# Fitting a nanobody to the helices of a Streptomyces dehydratase

A helical surface rich in alanine is an awkward thing to grip. Its small side chains offer little to wrap around, and the histidines and arginine among them mean that a binder must also accommodate polar groups. That is the problem posed by this site on 4a-hydroxytetrahydrobiopterin dehydratase from an unclassified Streptomyces.

Target sequence: MPSEPLSQKEIEDRLRELPGWSFEDDRIHRTYRLGSHRAAGAFVAHVCVVQDELNHHSDLTLGYDTVRLAVNSHDAGGRVTEKDFALAERVQALAPAHGAH

The starting binder, a 119-residue nanobody (VHH): EVQLVESGGGVVQPGGSLRLSCAASGSISSENFMAWYRQAPGKQRELVALIDSDGDSNSADSVKGRFTISRVNAKDTVYLQMNSLRPEDTALYYCYMFSFGGGRILVYWGQGTLVTVSS

Modelled complex:
Amino acid sequence: MPSEPLSQKEIEDRLRELPGWSFEDDRIHRTYRLGSHRAAGAFVAHVCVVQDELNHHSDLTLGYDTVRLAVNSHDAGGRVTEKDFALAERVQALAPAHGAH
Amino acid sequence: EVQLVESGGGVVQPGGSLRLSCAASGSISSENFMAWYRQAPGKQRELVALIDSDGDSNSADSVKGRFTISRVNAKDTVYLQMNSLRPEDTALYYCYMFSFGGGRILVYWGQGTLVTVSS
């Protein structure tokens, strides 16, 4: 079932609990910096595992030592929903052990 | 293949302590993360603590300061020291491994060990 889109205020309230995440162009996004290209690759791979588990996938960009996620919900008309925040929260929980900041 | 076997769960009073252990066996890549997840009745499985092969770790905010993850690579074993236990810590605790060495991405789960914190 499609999730219901969040209001601007709801998005802003949820972002207060997710340092480093921002809202732009109907997507939430963050760029993580890693200590090496190999560390960035490992983080991307772990994020992919999480995304498959949730059956919810972001635009995921691997740079040399960065990983950027940008996500909204296509089944909610390209708007941000609780599914997008669930993904962001899962990724944020993994970041410190990977050295992602 | 990797197998994960948890132990150390049980019943404990609020404020008590438990130490969970998870022994990993099989073809273990040196490039891995080990973790503990938990699932309380009616709730989604959540990450409790994660540790890499170098011992760099983090814990969920809900358990920070009370739970400590550690590992002994020579034994392929990860531990969760749980102190100041609360009733909301009652859950099935799962050992987890994310392996990414050797050109493969593999995830392994244990079968879980039950922790009950009763008032």
């Amino acid at each position: 079932m499609p999730s219901e889109p969040l209001s601007q205020k709801e998005i802003e309230d949820r972002l207060r609990e997710l340092p480093g995440w921002s809202f732009e162009d109907d997507r939430i996004h963050r760029t993580y910096r890693l200590g090496s290209h190999r560390a960035a690759g490992a983080f991307v791979a772990h994020v992919c595992v999480v995304q498959d588990e949730l059956n919810h996938h972001s635009d995921l960009t691997l740079g040399y030592d960065t990983v950027r996620l940008a996500v909204n919900s296509h089944d909610a008309g390209g708007r941000v929903t609780e599914k997008d925040f669930a993904l962001a929260e899962r990724v944020q929980a993994l970041a410190p052990a990977h050295g992602a900041h | 293949e990797v197998q994960l076997v948890e132990s150390g769960g049980g019943v404990v009073q609020p404020g008590g302590s438990l130490r969970l252990s998870c022994a990993a066996s099989g073809s273990i890549s040196s490039e891995n993360f080990m973790a503990w997840y938990r699932q309380a009745p009616g709730k989604q499985r959540e990450l409790v603590a994660l540790i890499d092969s170098d011992g760099d770790s983090n814990s969920a905010d809900s358990v920070k300061g009370r739970f400590t993850i550690s590992r002994v690579n020579a034994k392929d074993t990860v531990y969760l020291q749980m102190n100041s236990l609360r009733p909301e810590d009652t859950a099935l605790y799962y050992c987890y491994m994310f392996s990414f060495g050797g050109g493969r991405i593999l995830v392994y789960w244990g079968q879980g060990t039950l922790v009950t914190v009763s008032s």

Every structure and every effect on binding here is computed rather than measured. Residues are numbered sequentially along each chain, not by an antibody scheme. Each trial mutates the working design, meaning the best so far, and is compared with it.

## The three binding loops and the helical face

Does Y96S, in the binder's CDR3 loop, do anything to predicted binding?

Result: Yes, it weakens it greatly. Binder Y96 hydrogen-bonds to target H46, and with serine there the nanobody cannot be placed reliably. Serine keeps a hydroxyl but probably lacks the reach and bulk of tyrosine's ring.

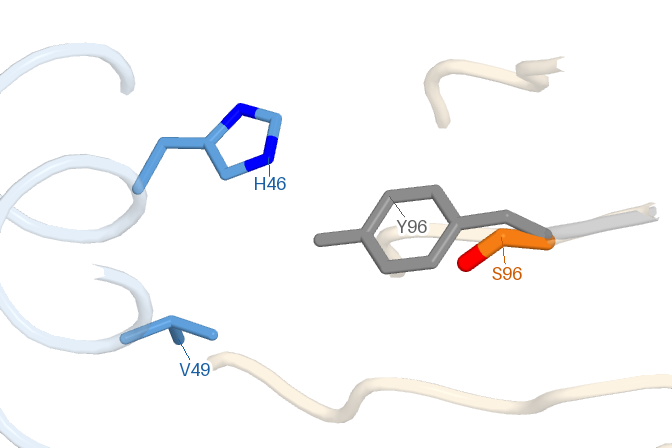
Y96S laid onto the earlier pose, with the old side chain gray, the new one orange, and target H46 and V49 blue. Only one of the repeated predictions is pictured each time, with dashes for its possible hydrogen bonds; some don't hold up in repeat predictions, and the text doesn't count them.

Does I105Q, further along CDR3, hurt predicted binding?

Result: No, it is essentially unchanged. Binder I105 rests against target A45, while glutamine finds no lasting partner. Binder F100 and L106 pick up target G41 and V49 respectively, and binder F98 loses V49. Neighbours may be compensating, and the working design keeps isoleucine.

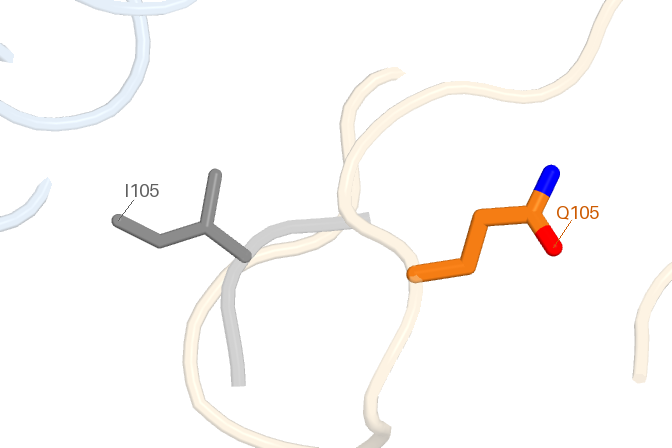
I105Q, with the old binder laid onto the new pose and no target residue near enough to draw.

How does L50R, in CDR2, rate in the prediction: better, worse or a tie?

Result: Far worse. Binder L50 sits against target H46, L94 and A97, and the arginine variant has no dependable pose. A long, charged side chain is probably hard to bury on this mostly nonpolar patch.

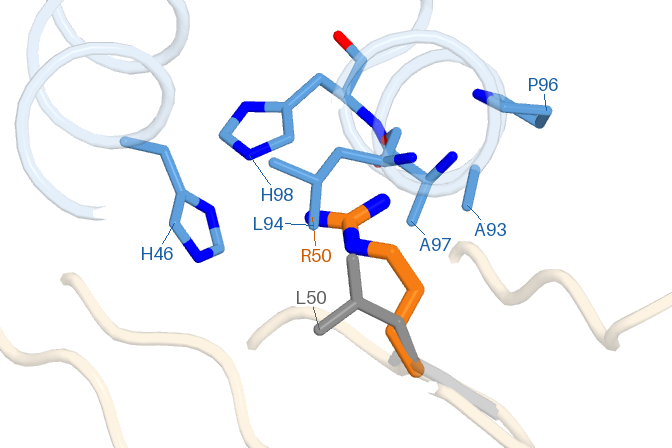
L50R laid onto the earlier pose, near target H46, L94 and A97.

Is F33N/Y96T, spanning CDR1 and CDR3, predicted to be the better binder?

Result: No, it is predicted to be much worse. Binder F33 lies against target A97 and H98, and binder Y96 bonds to target H46. With both rings replaced by small polar groups, the docking becomes uncertain. Lost packing is plausible, though neither mutation can be blamed alone.

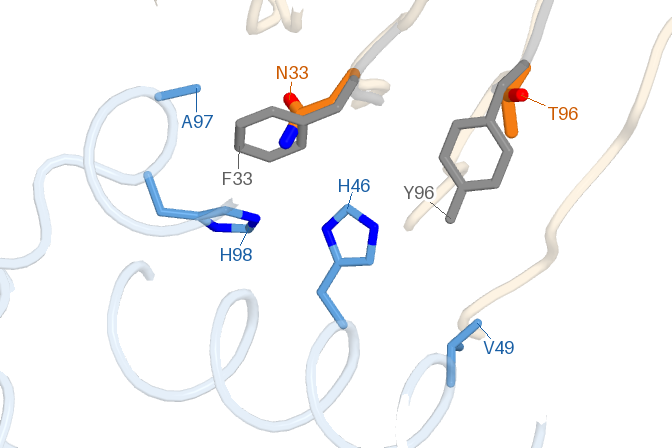
F33N/Y96T laid onto the earlier pose, with target H46, V49, A97 and H98.

Does F33Y/N58M, in CDR1 and CDR2, change predicted binding at all?

Result: Yes, it weakens it. Tyrosine adds a hydroxyl to the ring beside target A97 and H98. Methionine removes the amide of binder N58, a residue that hydrogen-bonds to the backbone of target A93 and A97 and touches P96. Either could matter, and no trustworthy pose emerges.

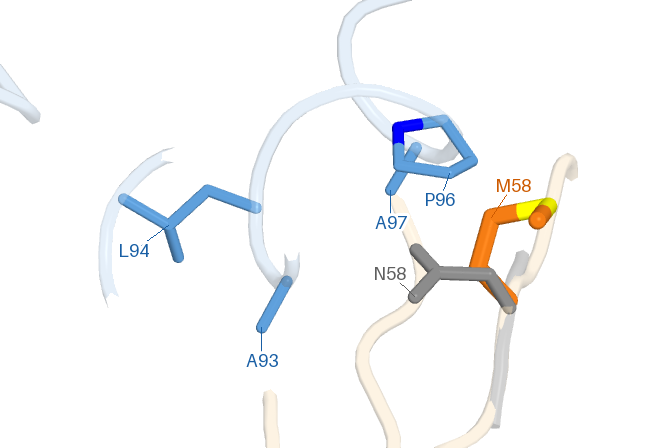
N58M laid onto the earlier pose, beside target A93, L94, P96 and A97.

Is L50G/Y96N expected to hurt binding?

Result: Yes, badly. Glycine removes the binder side chain that meets target H46, L94 and A97, while asparagine is probably too short to reproduce tyrosine's bond to H46. The complex is poorly defined, perhaps because this histidine loses support from both positions at once.

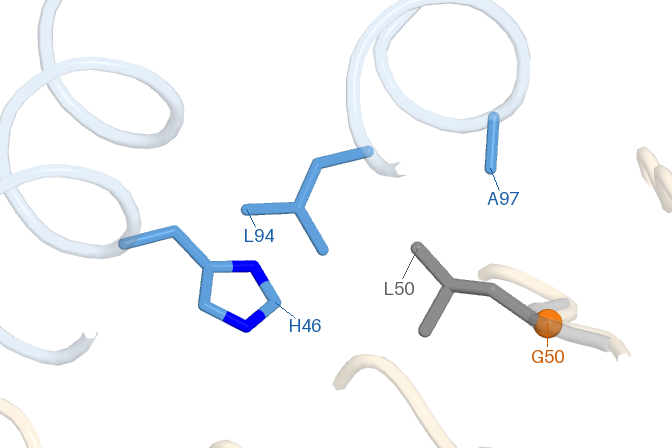
L50G laid onto the earlier pose, facing target H46, L94 and A97.

Is F33T on its own predicted to be better, worse or a tie?

Result: Worse, by a wide margin. The binder gives up the ring that covers target A97 and H98, and no convincing arrangement replaces the old one. Small, polar threonine likely offers too little surface for the job.

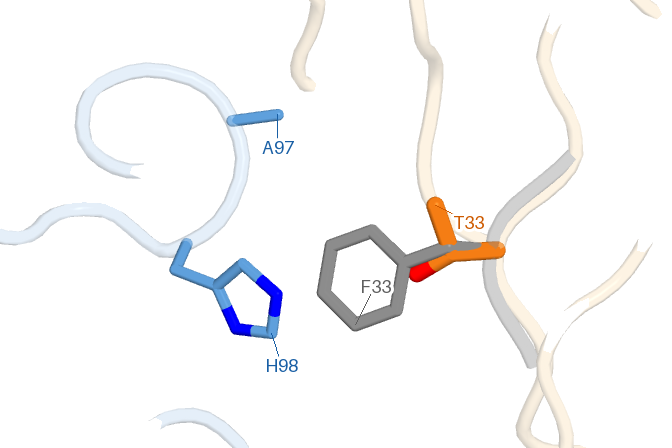
F33T laid onto the earlier pose, next to target A97 and H98.

Does N58F make the better binder in the prediction?

Result: No, a far worse one, with no reliable placement. A phenyl ring cannot reproduce asparagine's hydrogen bonds to the backbone of target A93 and A97. Together with the methionine variant, this suggests that exposed backbone suits a compact polar partner.

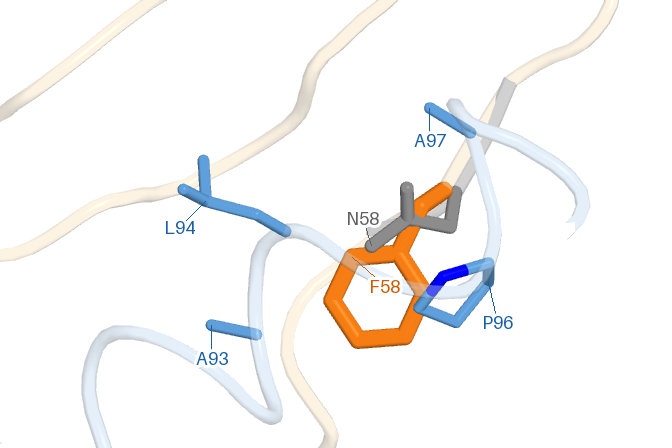
N58F laid onto the earlier pose, near target A93, L94, P96 and A97.

Does L50Y have any effect on modelled binding?

Result: Yes, it weakens it sharply. Leucine's fit against target H46, L94 and A97 gives way to an unresolved pose. Tyrosine and arginine both fare poorly here, as does the pair containing glycine, so the space seems to suit a medium-sized nonpolar residue.

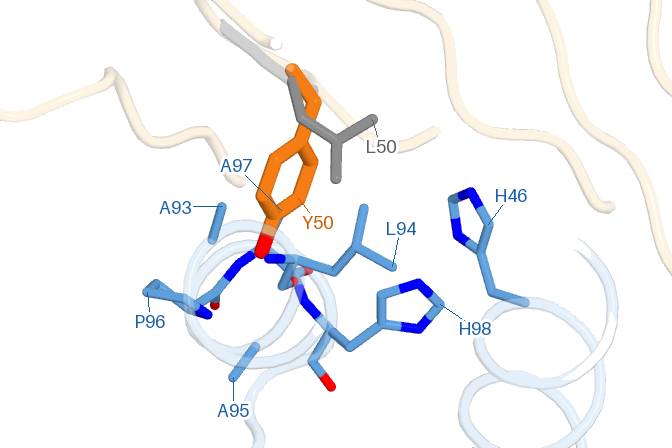
L50Y laid onto the earlier pose, with target H46 and the stretch from A93 to H98.

Does D56W/F98S, in CDR2 and CDR3, harm predicted binding?

Result: Yes, severely. Binder D56 only grazes target A97, whereas binder F98 presses on target A45, H46 and V49. The variant cannot be docked with confidence. Serine may leave a gap, or tryptophan may crowd the edge, and this trial cannot separate the two.

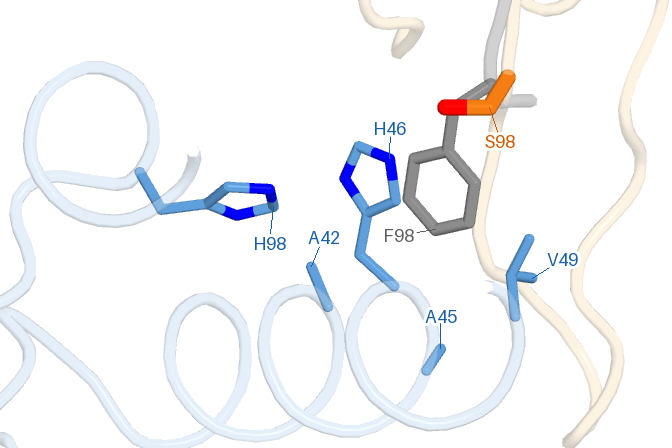
F98S laid onto the earlier pose, near target A45, H46 and V49.

## Around target R38 and A42

Where does the prediction put D54Y/G101A, in CDR2 and CDR3: better, worse or tied?

Result: Better. Neither original binder residue holds a steady contact. The new Y54 lies against target R38, as aromatic rings often do with arginine, while binder A101 still has no regular partner. R38 trades its salt bridge with binder E31 for one with binder D56, and binder N58 and F100 gain target H98 and C48 respectively.

The tyrosine is the visible candidate, but alanine could also help by stiffening CDR3. Both mutations enter the working design.

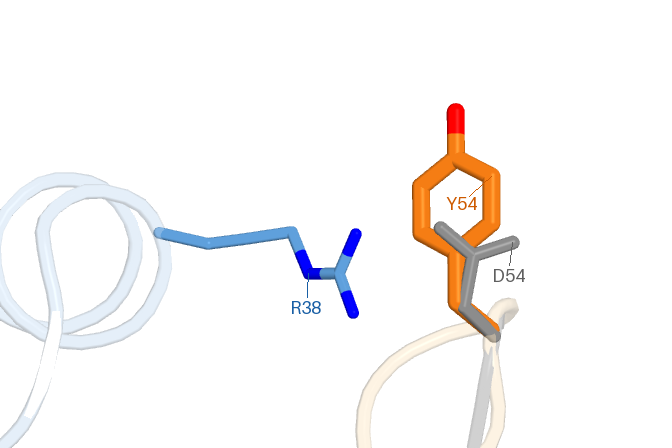
D54Y beside target R38, with the old binder laid onto the new pose.

Is F33L predicted to improve on this working design?

Result: No, it is predicted worse. Binder F33 now sits on target A42 and A45, and leucine merely brushes A42. Binder L50 gains target A97 and binder I105 moves from target D52 to A45, but binder F100 loses target C48. In this setting, leucine seems to fill the space less well than the ring.

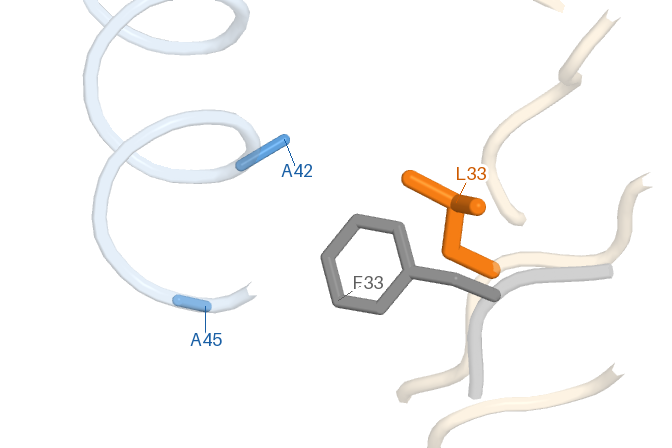
F33L with target A42 and A45.

Does shortening a CDR1 side chain with E31D do anything to predicted binding?

Result: Yes, it weakens it. Binder E31 has no stable contact at this stage, while aspartate forms a salt bridge with target R38. Binder Y37 and Y96 gain packing against target H46, and binder N58 against target G99. However, binder F98 and I105 lose target V49, and binder F100 loses target C48. The lost CDR3 packing may outweigh the new charge pair.

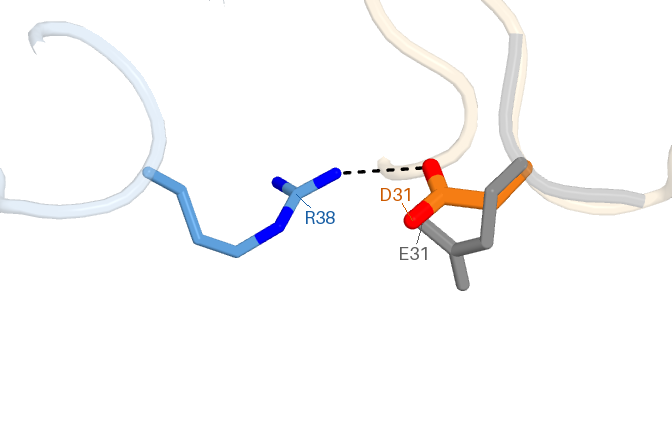
E31D near target R38, with the old binder laid onto the new pose.

Does Y54E hurt binding in the model?

Result: Yes, it does. Glutamate still lies against target R38 but forms no salt bridge despite its opposite charge, and binder F100 loses target C48. With aspartate also present here in the weaker starting design, the likely reading is that position 54 prefers a ring to an acid.

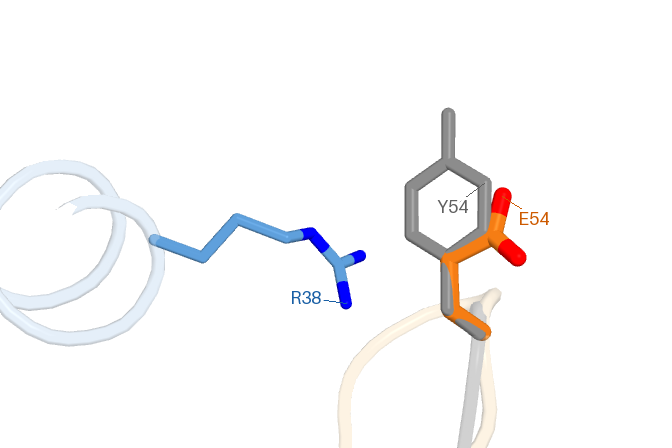
Y54E alongside target R38.

## CDR2 and the residues around target H46

Better, worse or a tie: what is predicted for S57G in CDR2?

Result: Better. Neither serine nor glycine keeps contact with the target, but neighbouring binder N58 gains hydrogen bonds to the backbone of target P96 and A97. Glycine permits more backbone conformations, which may let the loop settle more comfortably. S57G is carried forward.

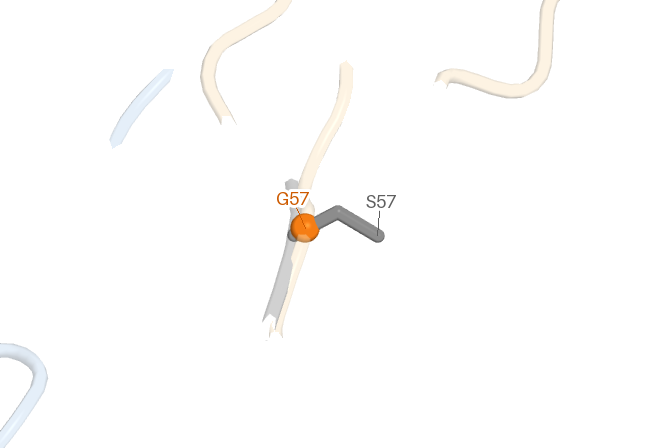
S57G, with no target residue close enough to show.

Is F98L, in CDR3, predicted to be the better binder?

Result: Yes, it is predicted better. Leucine keeps phenylalanine's contacts with target A45 and H46 but lets go of V49. Binder F33 leaves target A45 and gains H46 and H98, while binder L50 gains target A97. The backbone hydrogen bonds that binder N58 has just acquired disappear, so they are evidently dispensable here.

A smaller side chain that stays hydrophobic may let its neighbours fit more closely. F98L joins the working design.

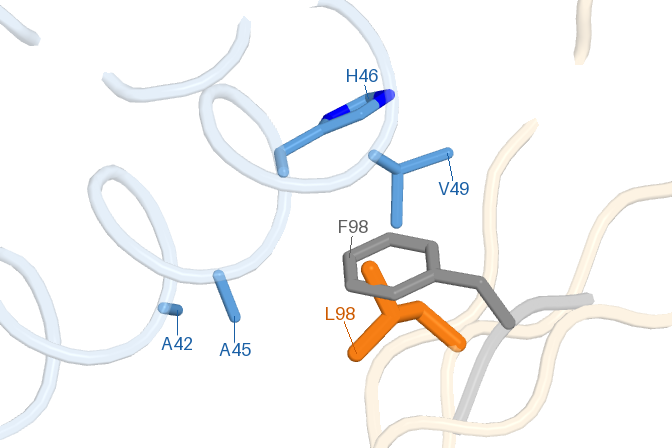
F98L among target A42, A45, H46 and V49.

Does G57A make any difference to predicted binding?

Result: Not really, it is neutral. Alanine, like glycine, has no lasting target contact, and binder N58 adds a touch on target G99. Glycine's unusual flexibility is therefore unlikely to be the whole explanation for S57G, and removing serine's hydroxyl may matter. Glycine stays.

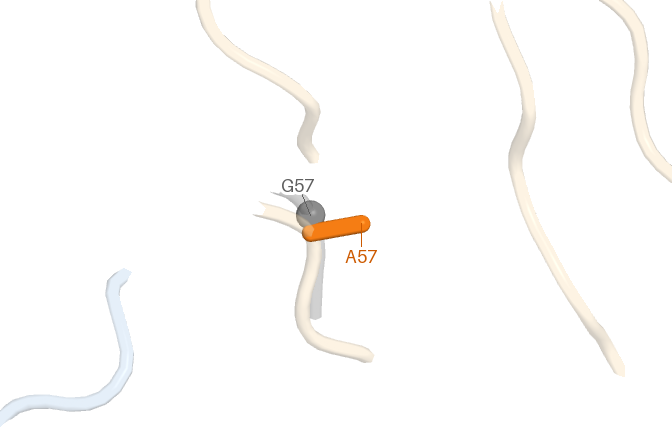
G57A, with no target residue within drawing range.

Does the combination E31D/F33L hurt predicted binding?

Result: No, it is about the same. Neither acid at binder position 31 engages the target steadily. Leucine at 33 retains target A42 but gives up H46 and H98. Each mutation is unfavourable alone in an earlier working design, so their pairing or the arrival of S57G and F98L may alter their cost. The contacts do not explain the tie, and neither mutation is kept.

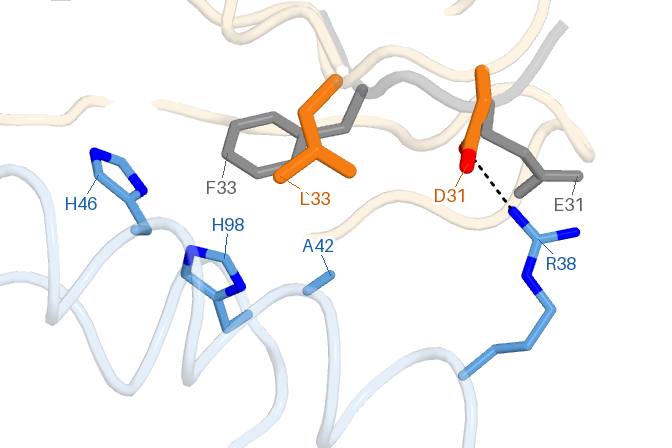
E31D/F33L with target R38, A42, H46 and H98.

## The interface as a whole

The best design overall carries D54Y/S57G/F98L/G101A. It is predicted to bind far better than the starting nanobody, and its interface is modelled with confidence.

Final sequence: EVQLVESGGGVVQPGGSLRLSCAASGSISSENFMAWYRQAPGKQRELVALIDSYGDGNSADSVKGRFTISRVNAKDTVYLQMNSLRPEDTALYYCYMLSFAGGRILVYWGQGTLVTVSS

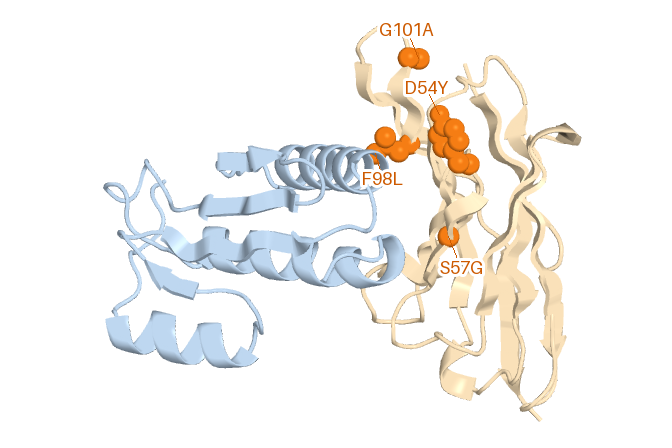
The whole final complex, with the target pale blue, the binder pale orange and the side chains that differ from the start as orange spheres.

The predictions favor a closely fitted hydrophobic and aromatic surround for target H46. Binder F33, Y96 and L98 supply it along with framework residues L47 and Y37, the latter adding a hydrogen bond. Binder F100 and I105 cover target A45, and binder V107 meets target V49. Near the target's C-terminus, binder L47, L50 and N58 lie against A97, and binder D61 touches target P96.

Side-chain size appears to matter across this surface. Of the binder residues tried, the predictions prefer leucine at 50 and 98, tyrosine at 96 and asparagine at 58. Phenylalanine is the safest choice at 33, although leucine ties when paired with E31D in the final background. Beside target R38, the favored arrangement is a tyrosine at binder position 54 with D56 supplying the salt bridge. Glycine and alanine serve about equally at 57, and glutamine is tolerated at 105 in the starting design.

The changes to avoid, on these predictions, are small polar replacements for the binder's rings at 33 and 96, bulky or charged residues at 50, and large hydrophobic ones at 58. An added salt bridge to target R38 is also no assurance of stronger predicted binding when CDR3 loses packing along the helix.